Mutating an antibody Fv against a Pseudomonas DUF5329 protein

The starting design is an antibody Fv modelled against a DUF5329 domain-containing protein from Pseudomonas. Nothing here is measured: structures and binding effects alike are computational predictions.

Starting design: VH: QVQLVQSGAEVKKPGASVKVSCKGSGYSFKNFFIHWVRQAPGQRLEWIGEIIPRIIRTKYNQKFKGRVTLTVDISASTAYMELSSLRSEDTAVYYCAREPIDVPYLELNIWGQGTLVTVSS VL: DVVMTQSPLSLPVTPGEPASISCRSSQSYVTRRGNTFLNWYLQKPGQSPQLLIYGVSNRASGVPDRFSGSGSGTDFTLKISRVEAEDVGVYYCMQFGGNSITFGQGTKVEIK

Target: MRMWMMATGICLVAIVSNAQAQTPPQATQEIKGLLDFVEHSECRFVRNGGEFPGPQARAHLEKKLNYLEDKNKVNSAEDFIDLAATQSSMSGRDYEVRCPEGAQPAGAWLKRELQRQRQLH

Structure prediction before any mutation:
Amino acid sequence: MRMWMMATGICLVAIVSNAQAQTPPQATQEIKGLLDFVEHSECRFVRNGGEFPGPQARAHLEKKLNYLEDKNKVNSAEDFIDLAATQSSMSGRDYEVRCPEGAQPAGAWLKRELQRQRQLH
Amino acid sequence: QVQLVQSGAEVKKPGASVKVSCKGSGYSFKNFFIHWVRQAPGQRLEWIGEIIPRIIRTKYNQKFKGRVTLTVDISASTAYMELSSLRSEDTAVYYCAREPIDVPYLELNIWGQGTLVTVSS
Amino acid sequence: DVVMTQSPLSLPVTPGEPASISCRSSQSYVTRRGNTFLNWYLQKPGQSPQLLIYGVSNRASGVPDRFSGSGSGTDFTLKISRVEAEDVGVYYCMQFGGNSITFGQGTKVEIK
């Protein structure tokens, strides 16, 4: 004649699977804007003596971004430009873009675009 | 040949400071993180912090509570670690090691020879 | 911080026999891309640490194939299929890829 034991309260533990540190949301949005700009550019991206169109340049930069974010190295859009898009770490050679108006360092090119996009909002 | 060469052994009294240098050669110094790691006698390796020379960004192990300062002189291809308010527990061999910015699988593969710091009263 | 715990801390071996070293993390630290940044190092007497294994299971350049790494989640293993005299020293696991880097306590491998 013993009752009922109500097993109430399945404790659902919310598993938070995000990294211990993450790229700030504002930086993520700005970096997306830069990657979109690279992808749709008429410029050729030059690295280590090879020339690549926008979609391939975007894929290369995203690969570097993902590696840097996995290691919690990106706190701003400037970090992305400086760490991923400016110079080959192994060869020490600057990345360039070759545009109809001329060649220029990729880092400076992207920093100017970042300022332009920030002025739009 | 890629090398990290550290300054010589130091003997310090409690309350003093020590500054250990780490000179890189054979590679593009500014394009690698420099980590500092110490090993007290009979103890595990302990990470102190990192610096990226190109953007002068530091990250520190919380344990050191602002007692450590990491700096670089890019023109001399040299990183420095300064540890202040020394205690006998800071007696250890101090190592520098490099991590590439954006090339995986080479993390902490090149180490300096170590610098013994002895803190004795 | 992720705490790394090695076992055993001392491992006397006879040359030619296998050795196995365990490393456990206090929590999983698999990244969004599914990477686990777990390295193994050997510190020979009087030397700096040298990289043996990166990314759980990949041998570094020049490391003999008698060394292998495995594991997932929180449990990782370094194996030496046949220990040689030059393999003596202290073995460390290291995690990285979060806010800090942490090492295991070390496992001293020595010839008995």

Binder residues are labelled HC (heavy chain) or LC (light chain), and unlabelled residues are the target's. Numbering is sequential along each chain.

The Fv sits over a helix and nearby loops. HC Glu50, HC Glu99 and HC Glu107 pair with the positive patch formed by Lys71 and Lys73. LC CDR1 surrounds Asp70, and HC CDR1 meets the loop around Gln87.

Round 1 combines HC S28Q, N31S and I55Y. The serine grazes Gly92, the asparagine hydrogen-bonds to Gln87, and the isoleucine rests on Asp82. In this variant, the predicted hold on the target is about unchanged, and the start remains the incumbent. HC Ser31 keeps the Gln87 bond, HC Gln28 meets Gly92, and HC Tyr55 bonds to the Asp82 backbone, without net benefit.

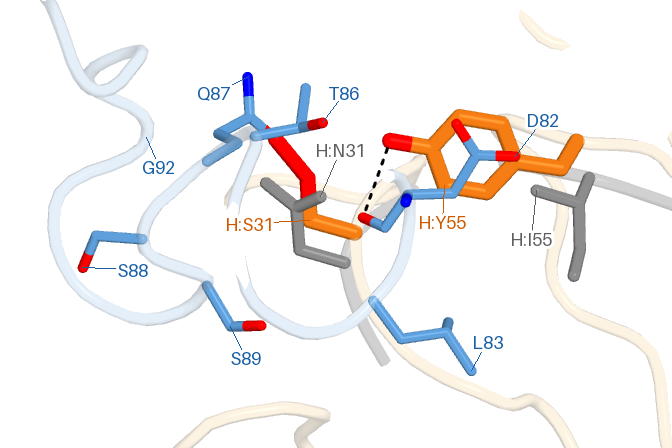
HC N31S and I55Y near Asp82, Gln87 and Ser89, with old side chains gray, new ones orange and target residues blue. Here and below, any dashes link polar atoms that lie close in one sampled model; some don't hold up in repeat predictions, and the text doesn't count them.

Round 2 tries HC Y105F, where the tyrosine has no lasting contact. Scoring places it level with the incumbent. Phenylalanine also stays clear of the target, so the hydroxyl seems dispensable in this pose.

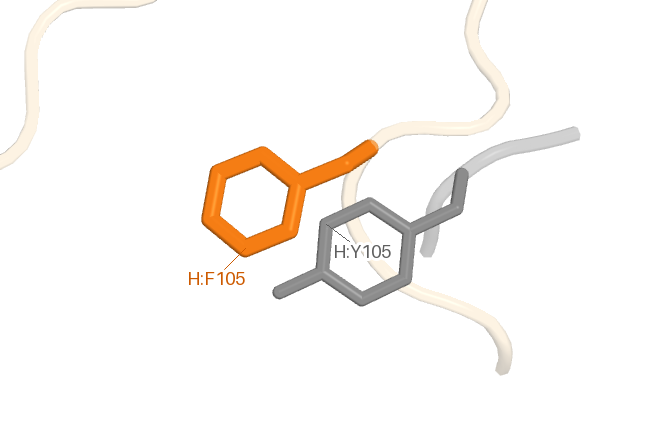
HC Y105F, with no target residue close enough to draw.

Round 3 makes HC I101W, replacing a CDR3 isoleucine that lies against Leu83. Predicted affinity turns out higher, and the variant becomes the incumbent. The indole spans Lys64, Leu68 and Ser89, and this broader fit may outweigh the loss of HC Asp102's salt bridge to Lys64.

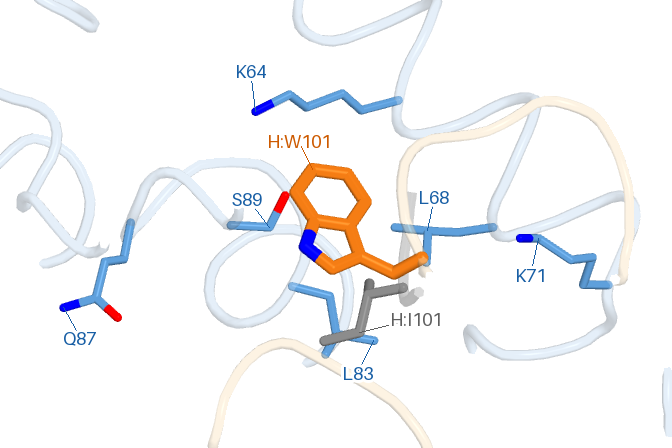
HC I101W near Lys64, Leu68 and Ser89, with the old binder laid onto the new pose.

Round 4 repeats HC Y105F, whose backbone now bonds to Lys71. The modelled hold is weaker. That bond disappears and phenylalanine only grazes Tyr67. Since the hydroxyl did not make the bond, the effect is probably indirect.

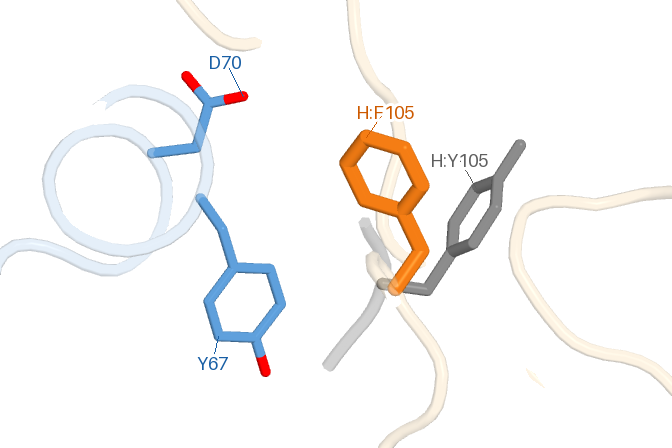
HC Y105F near Tyr67 and Asp70.

Round 5 combines HC H35Y, I55Y and E99W. The histidine skims Lys73, the isoleucine covers Asp82 and Leu83, and the glutamate pairs with Lys71 and Lys73. Scoring places the variant far below the incumbent. The pose shifts, and although both tyrosines gain hydrogen bonds, HC Trp99 merely leans on Lys71. Losing the lysines' countercharge is a likely cause, though it is not isolated.

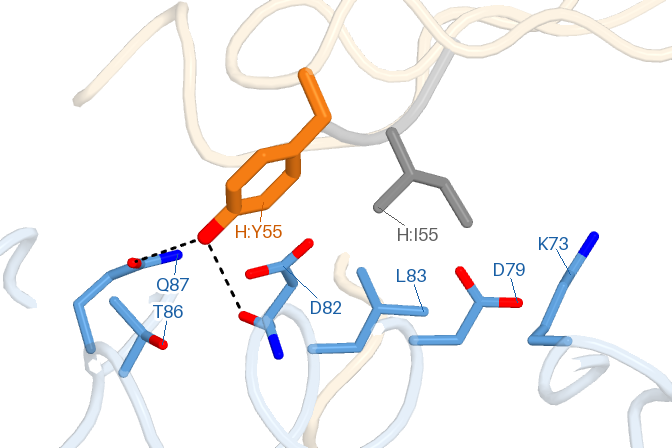
HC I55Y near Asp82, Leu83 and Gln87.

Round 6 tries HC N31T, where asparagine bonds to Gln87 and touches Ser89. Computed affinity comes out lower. Threonine touches both but loses the hydrogen bond, which may matter in this background.

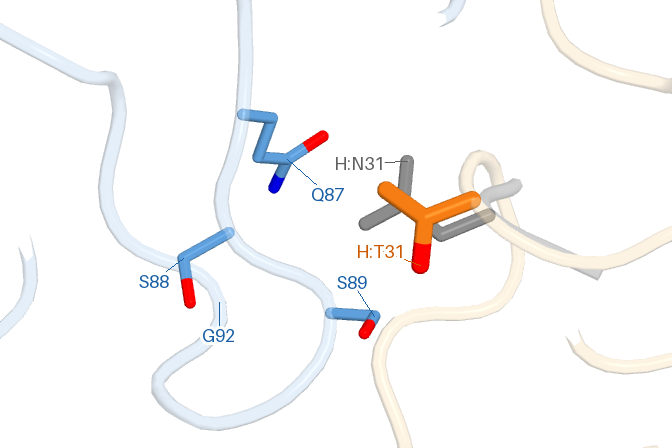
HC N31T near Gln87 and Ser89.

Round 7 makes HC V103I, at a valine whose backbone bonds to Lys71. The predicted hold is about the same. Isoleucine keeps no stable contact, suggesting that this bond alone contributes little.

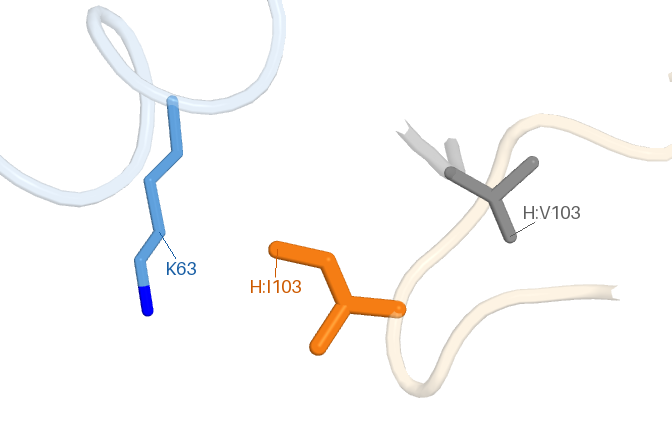
HC V103I near Lys63, with the old binder laid onto the new pose.

Round 8 joins HC N31S, HC W101K and LC F37Y. The asparagine bonds to Gln87, the tryptophan spans Lys64, Leu68 and Ser89, and the phenylalanine covers Asp70 and Lys71. Scoring puts the set level with the incumbent, which stays. HC Ser31 retains its bond and LC Tyr37 adds one to Asp70. HC Lys101 bonds to the target backbone but approaches the like-charged Lys64, so gains and costs may cancel.

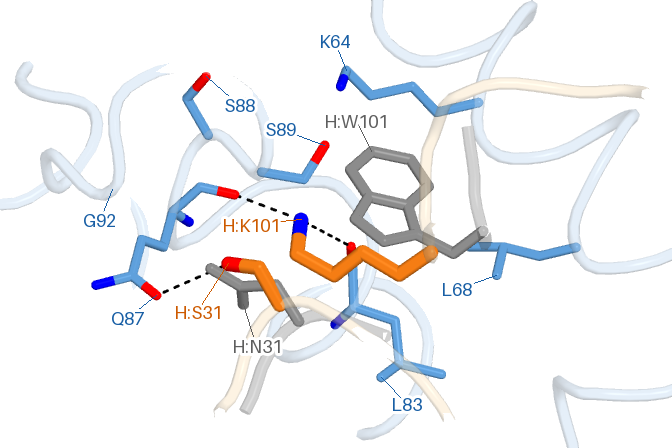
HC W101K and N31S near Lys64, Leu83 and Gln87.

Round 9 combines HC F33S, HC R54E and LC N99I. The phenylalanine rests on Leu68 and Lys73, the arginine bonds to Gln87, and the asparagine brushes Ala21 and Asn72. Predicted affinity is higher, and all three are carried forward. The new residues hardly explain this: HC Ser33 and LC Ile99 make only glancing contact, and HC Glu54 sits near the like-charged Asp82. The gain may come from HC Trp101 settling onto Lys73 and Leu83 and HC Asp102 regaining its bridge to Lys64.

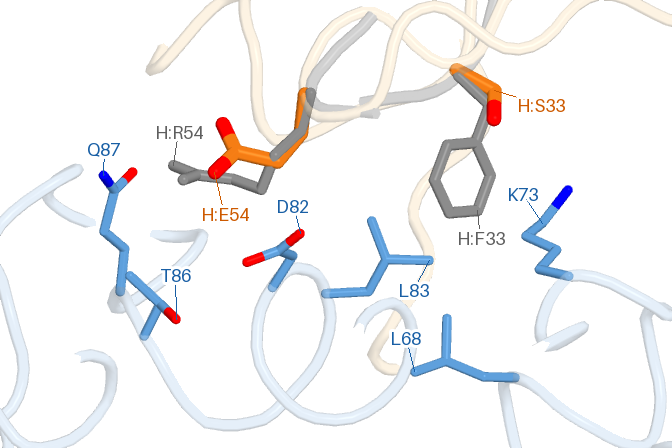
HC R54E and F33S near Leu68, Lys73 and Asp82.

Round 10 tries HC S33E, HC V103F and LC T31Y. The serine grazes Lys73, the valine backbone bonds to Lys71, and the threonine bonds to Asp70. The predicted hold is far weaker. The model cannot place this binder reliably, so there are no contacts to explain the drop.

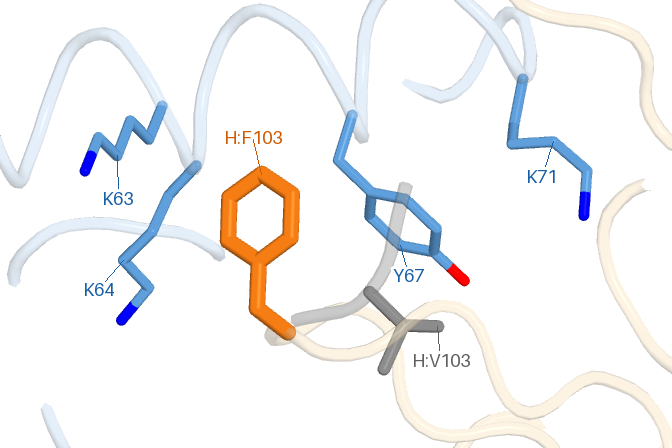
HC V103F near Lys63, Lys64, Tyr67 and Lys71.

Round 11 makes HC S33P, at the same serine beside Lys73. Scoring ranks it far below the incumbent. Proline also just skims Lys73, while HC Glu54 loses contact with Asp82 and Leu83. Its constrained backbone may disturb the neighbouring loops.

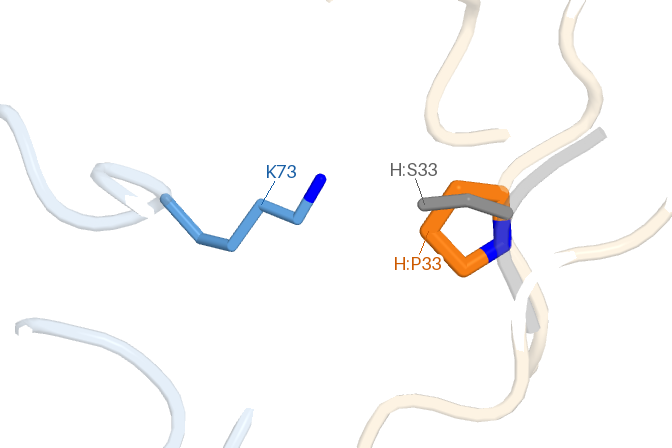
HC S33P near Lys73.

Round 12 tests HC R57T. The arginine pairs with Asp79, lies along Asn75 and bonds to the Lys73 backbone. Computed affinity turns out lower. Threonine keeps none of these contacts, probably because it lacks both reach and charge.

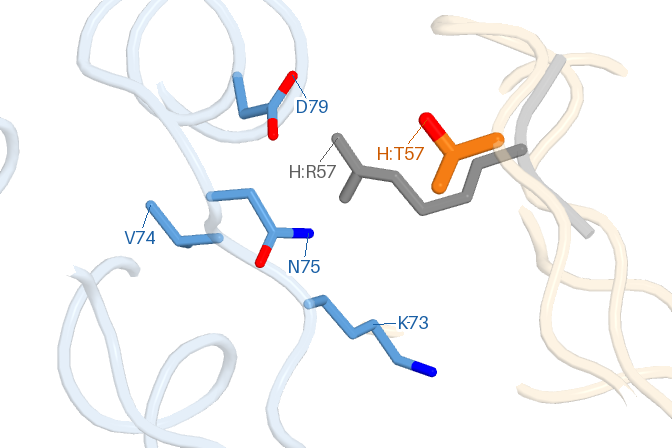
HC R57T near Lys73, Asn75 and Asp79.

Round 13 returns to HC N31T, with asparagine still bonded to Gln87. The modelled hold is essentially unchanged. Threonine loses the bond as it does in round 6, so the cost seems to depend on context. Here, relief of the repulsion between HC Glu54 and Asp82 may compensate.

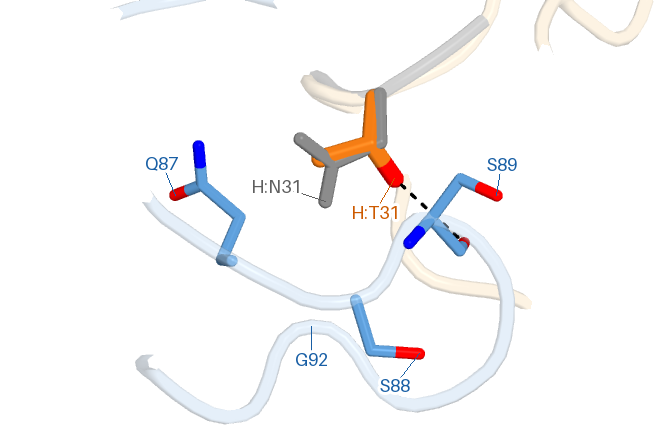
HC N31T beside Gln87, Ser88 and Ser89.

Round 14 combines HC N31T, HC Y105F and LC I99N, at residues that respectively bond to Gln87, bond through the backbone to Lys71, and graze Asn72. Scoring leaves it level with the incumbent, which stays. HC Phe105 keeps its bond, HC Thr31 bonds to the Ser89 backbone, and LC Asn99 bonds to Asn72, apparently an even exchange.

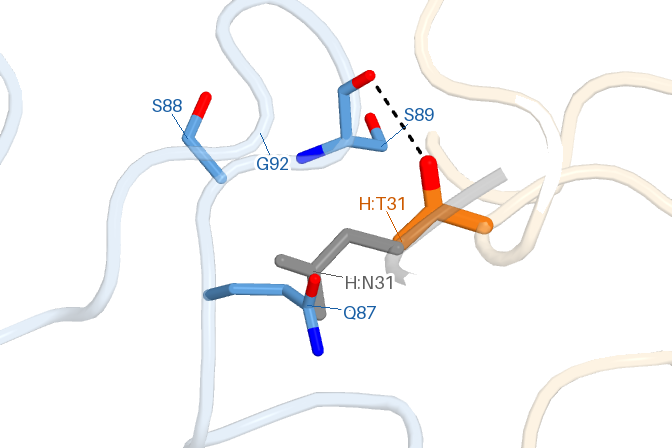
HC N31T near Gln87, Ser89 and Gly92.

Round 15 joins HC S28F, HC V103T and LC F37Y. The serine skims Ser89 and Gly92, the valine backbone bonds to Lys71, and the phenylalanine covers Asp70 and Lys71. Predicted affinity is far lower. HC Phe28 lies along Met90 to Gly92 and LC Tyr37 bonds to Asp70, but HC positions 101, 103 and 105 all lose their backbone bonds to Lys71. That collective loss may be the cause, though no single mutation can be blamed.

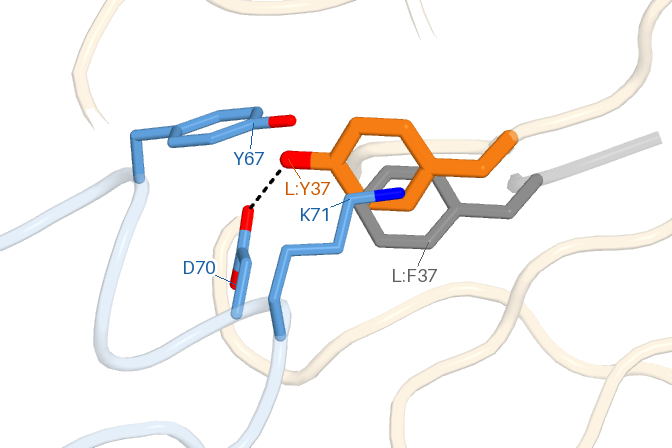
LC F37Y near Tyr67, Asp70 and Lys71.

Round 16 combines HC S33F, E54R and W101P. The serine grazes Lys73, the glutamate lies against Asp82 and Leu83, and the tryptophan covers Leu68, Lys73 and Leu83. The predicted hold is stronger, and this becomes the incumbent. HC Phe33 again covers Leu68 and Lys73, HC Arg54 bonds to Gln87, and HC Glu99 recovers its bridge to Lys71. HC Pro101 touches Ser89 and keeps the backbone bond to Lys71. Proline may steady the loop, but its share is not isolated.

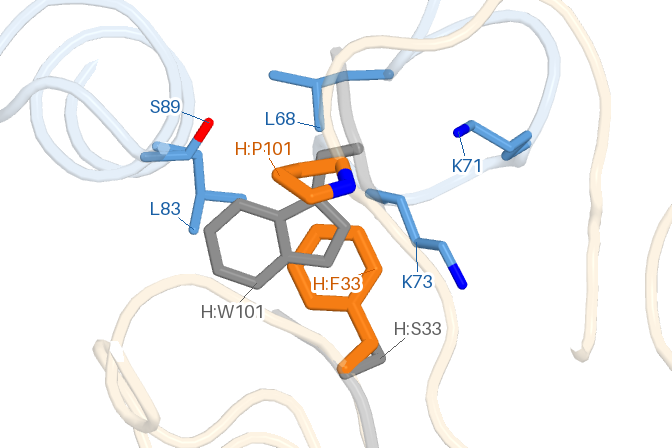
HC W101P and S33F near Leu68, Lys71, Lys73 and Ser89.

Round 17 tries HC E99W, Y105T and L106W. The glutamate bridges Lys71 and Lys73, the tyrosine brushes Lys71, and the leucine presses against it. Scoring places the variant far below the incumbent. All three replacements make only faint contact. As in round 5, the lost salt bridges are a plausible cause.

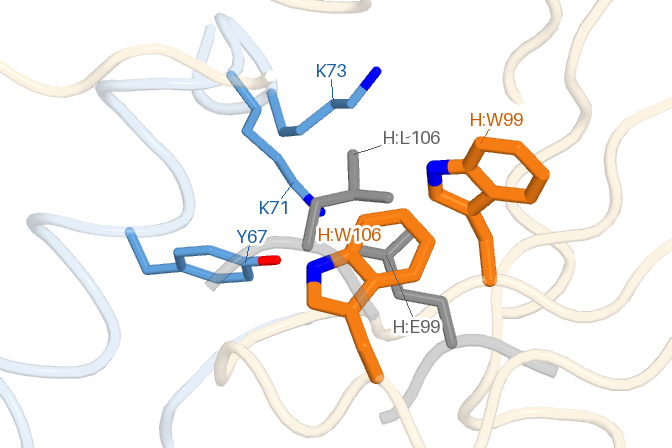
HC E99W and L106W near Tyr67, Lys71 and Lys73.

The best design overall comes from round 16 and is predicted to bind far better than the start. With HC Phe33 and HC Arg54 restored, it differs only by HC I101P and LC N99I.

Final design: VH: QVQLVQSGAEVKKPGASVKVSCKGSGYSFKNFFIHWVRQAPGQRLEWIGEIIPRIIRTKYNQKFKGRVTLTVDISASTAYMELSSLRSEDTAVYYCAREPPDVPYLELNIWGQGTLVTVSS VL: DVVMTQSPLSLPVTPGEPASISCRSSQSYVTRRGNTFLNWYLQKPGQSPQLLIYGVSNRASGVPDRFSGSGSGTDFTLKISRVEAEDVGVYYCMQFGGISITFGQGTKVEIK

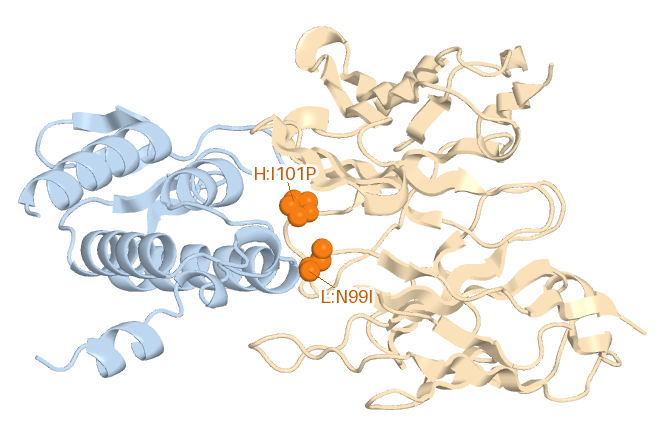
The final complex, with the target pale blue, the binder pale orange and side chains that differ from the start as orange spheres.

The predictions favor a binder built around Lys71 and Lys73, with acidic side chains at HC 50 and 99 and an HC CDR3 backbone that hydrogen-bonds to Lys71. Around this core, the preferred model pairs a long, positive HC Arg57 with Asp79 and HC Asp102 with Lys64, while polar LC Thr31, LC Arg33 and LC Asn35 enclose Asp70. At HC 101, fit seems to matter more than size: tryptophan outranks isoleucine, and proline ranks best alongside HC Phe33 and HC Arg54. A small polar residue suits HC 31.

The predictions argue against proline at HC 33, a short neutral residue at HC 57, and combinations that put tryptophan at HC 99 or pull HC CDR3 away from Lys71. In these models, added contacts at the rim do not make up for disturbing the core.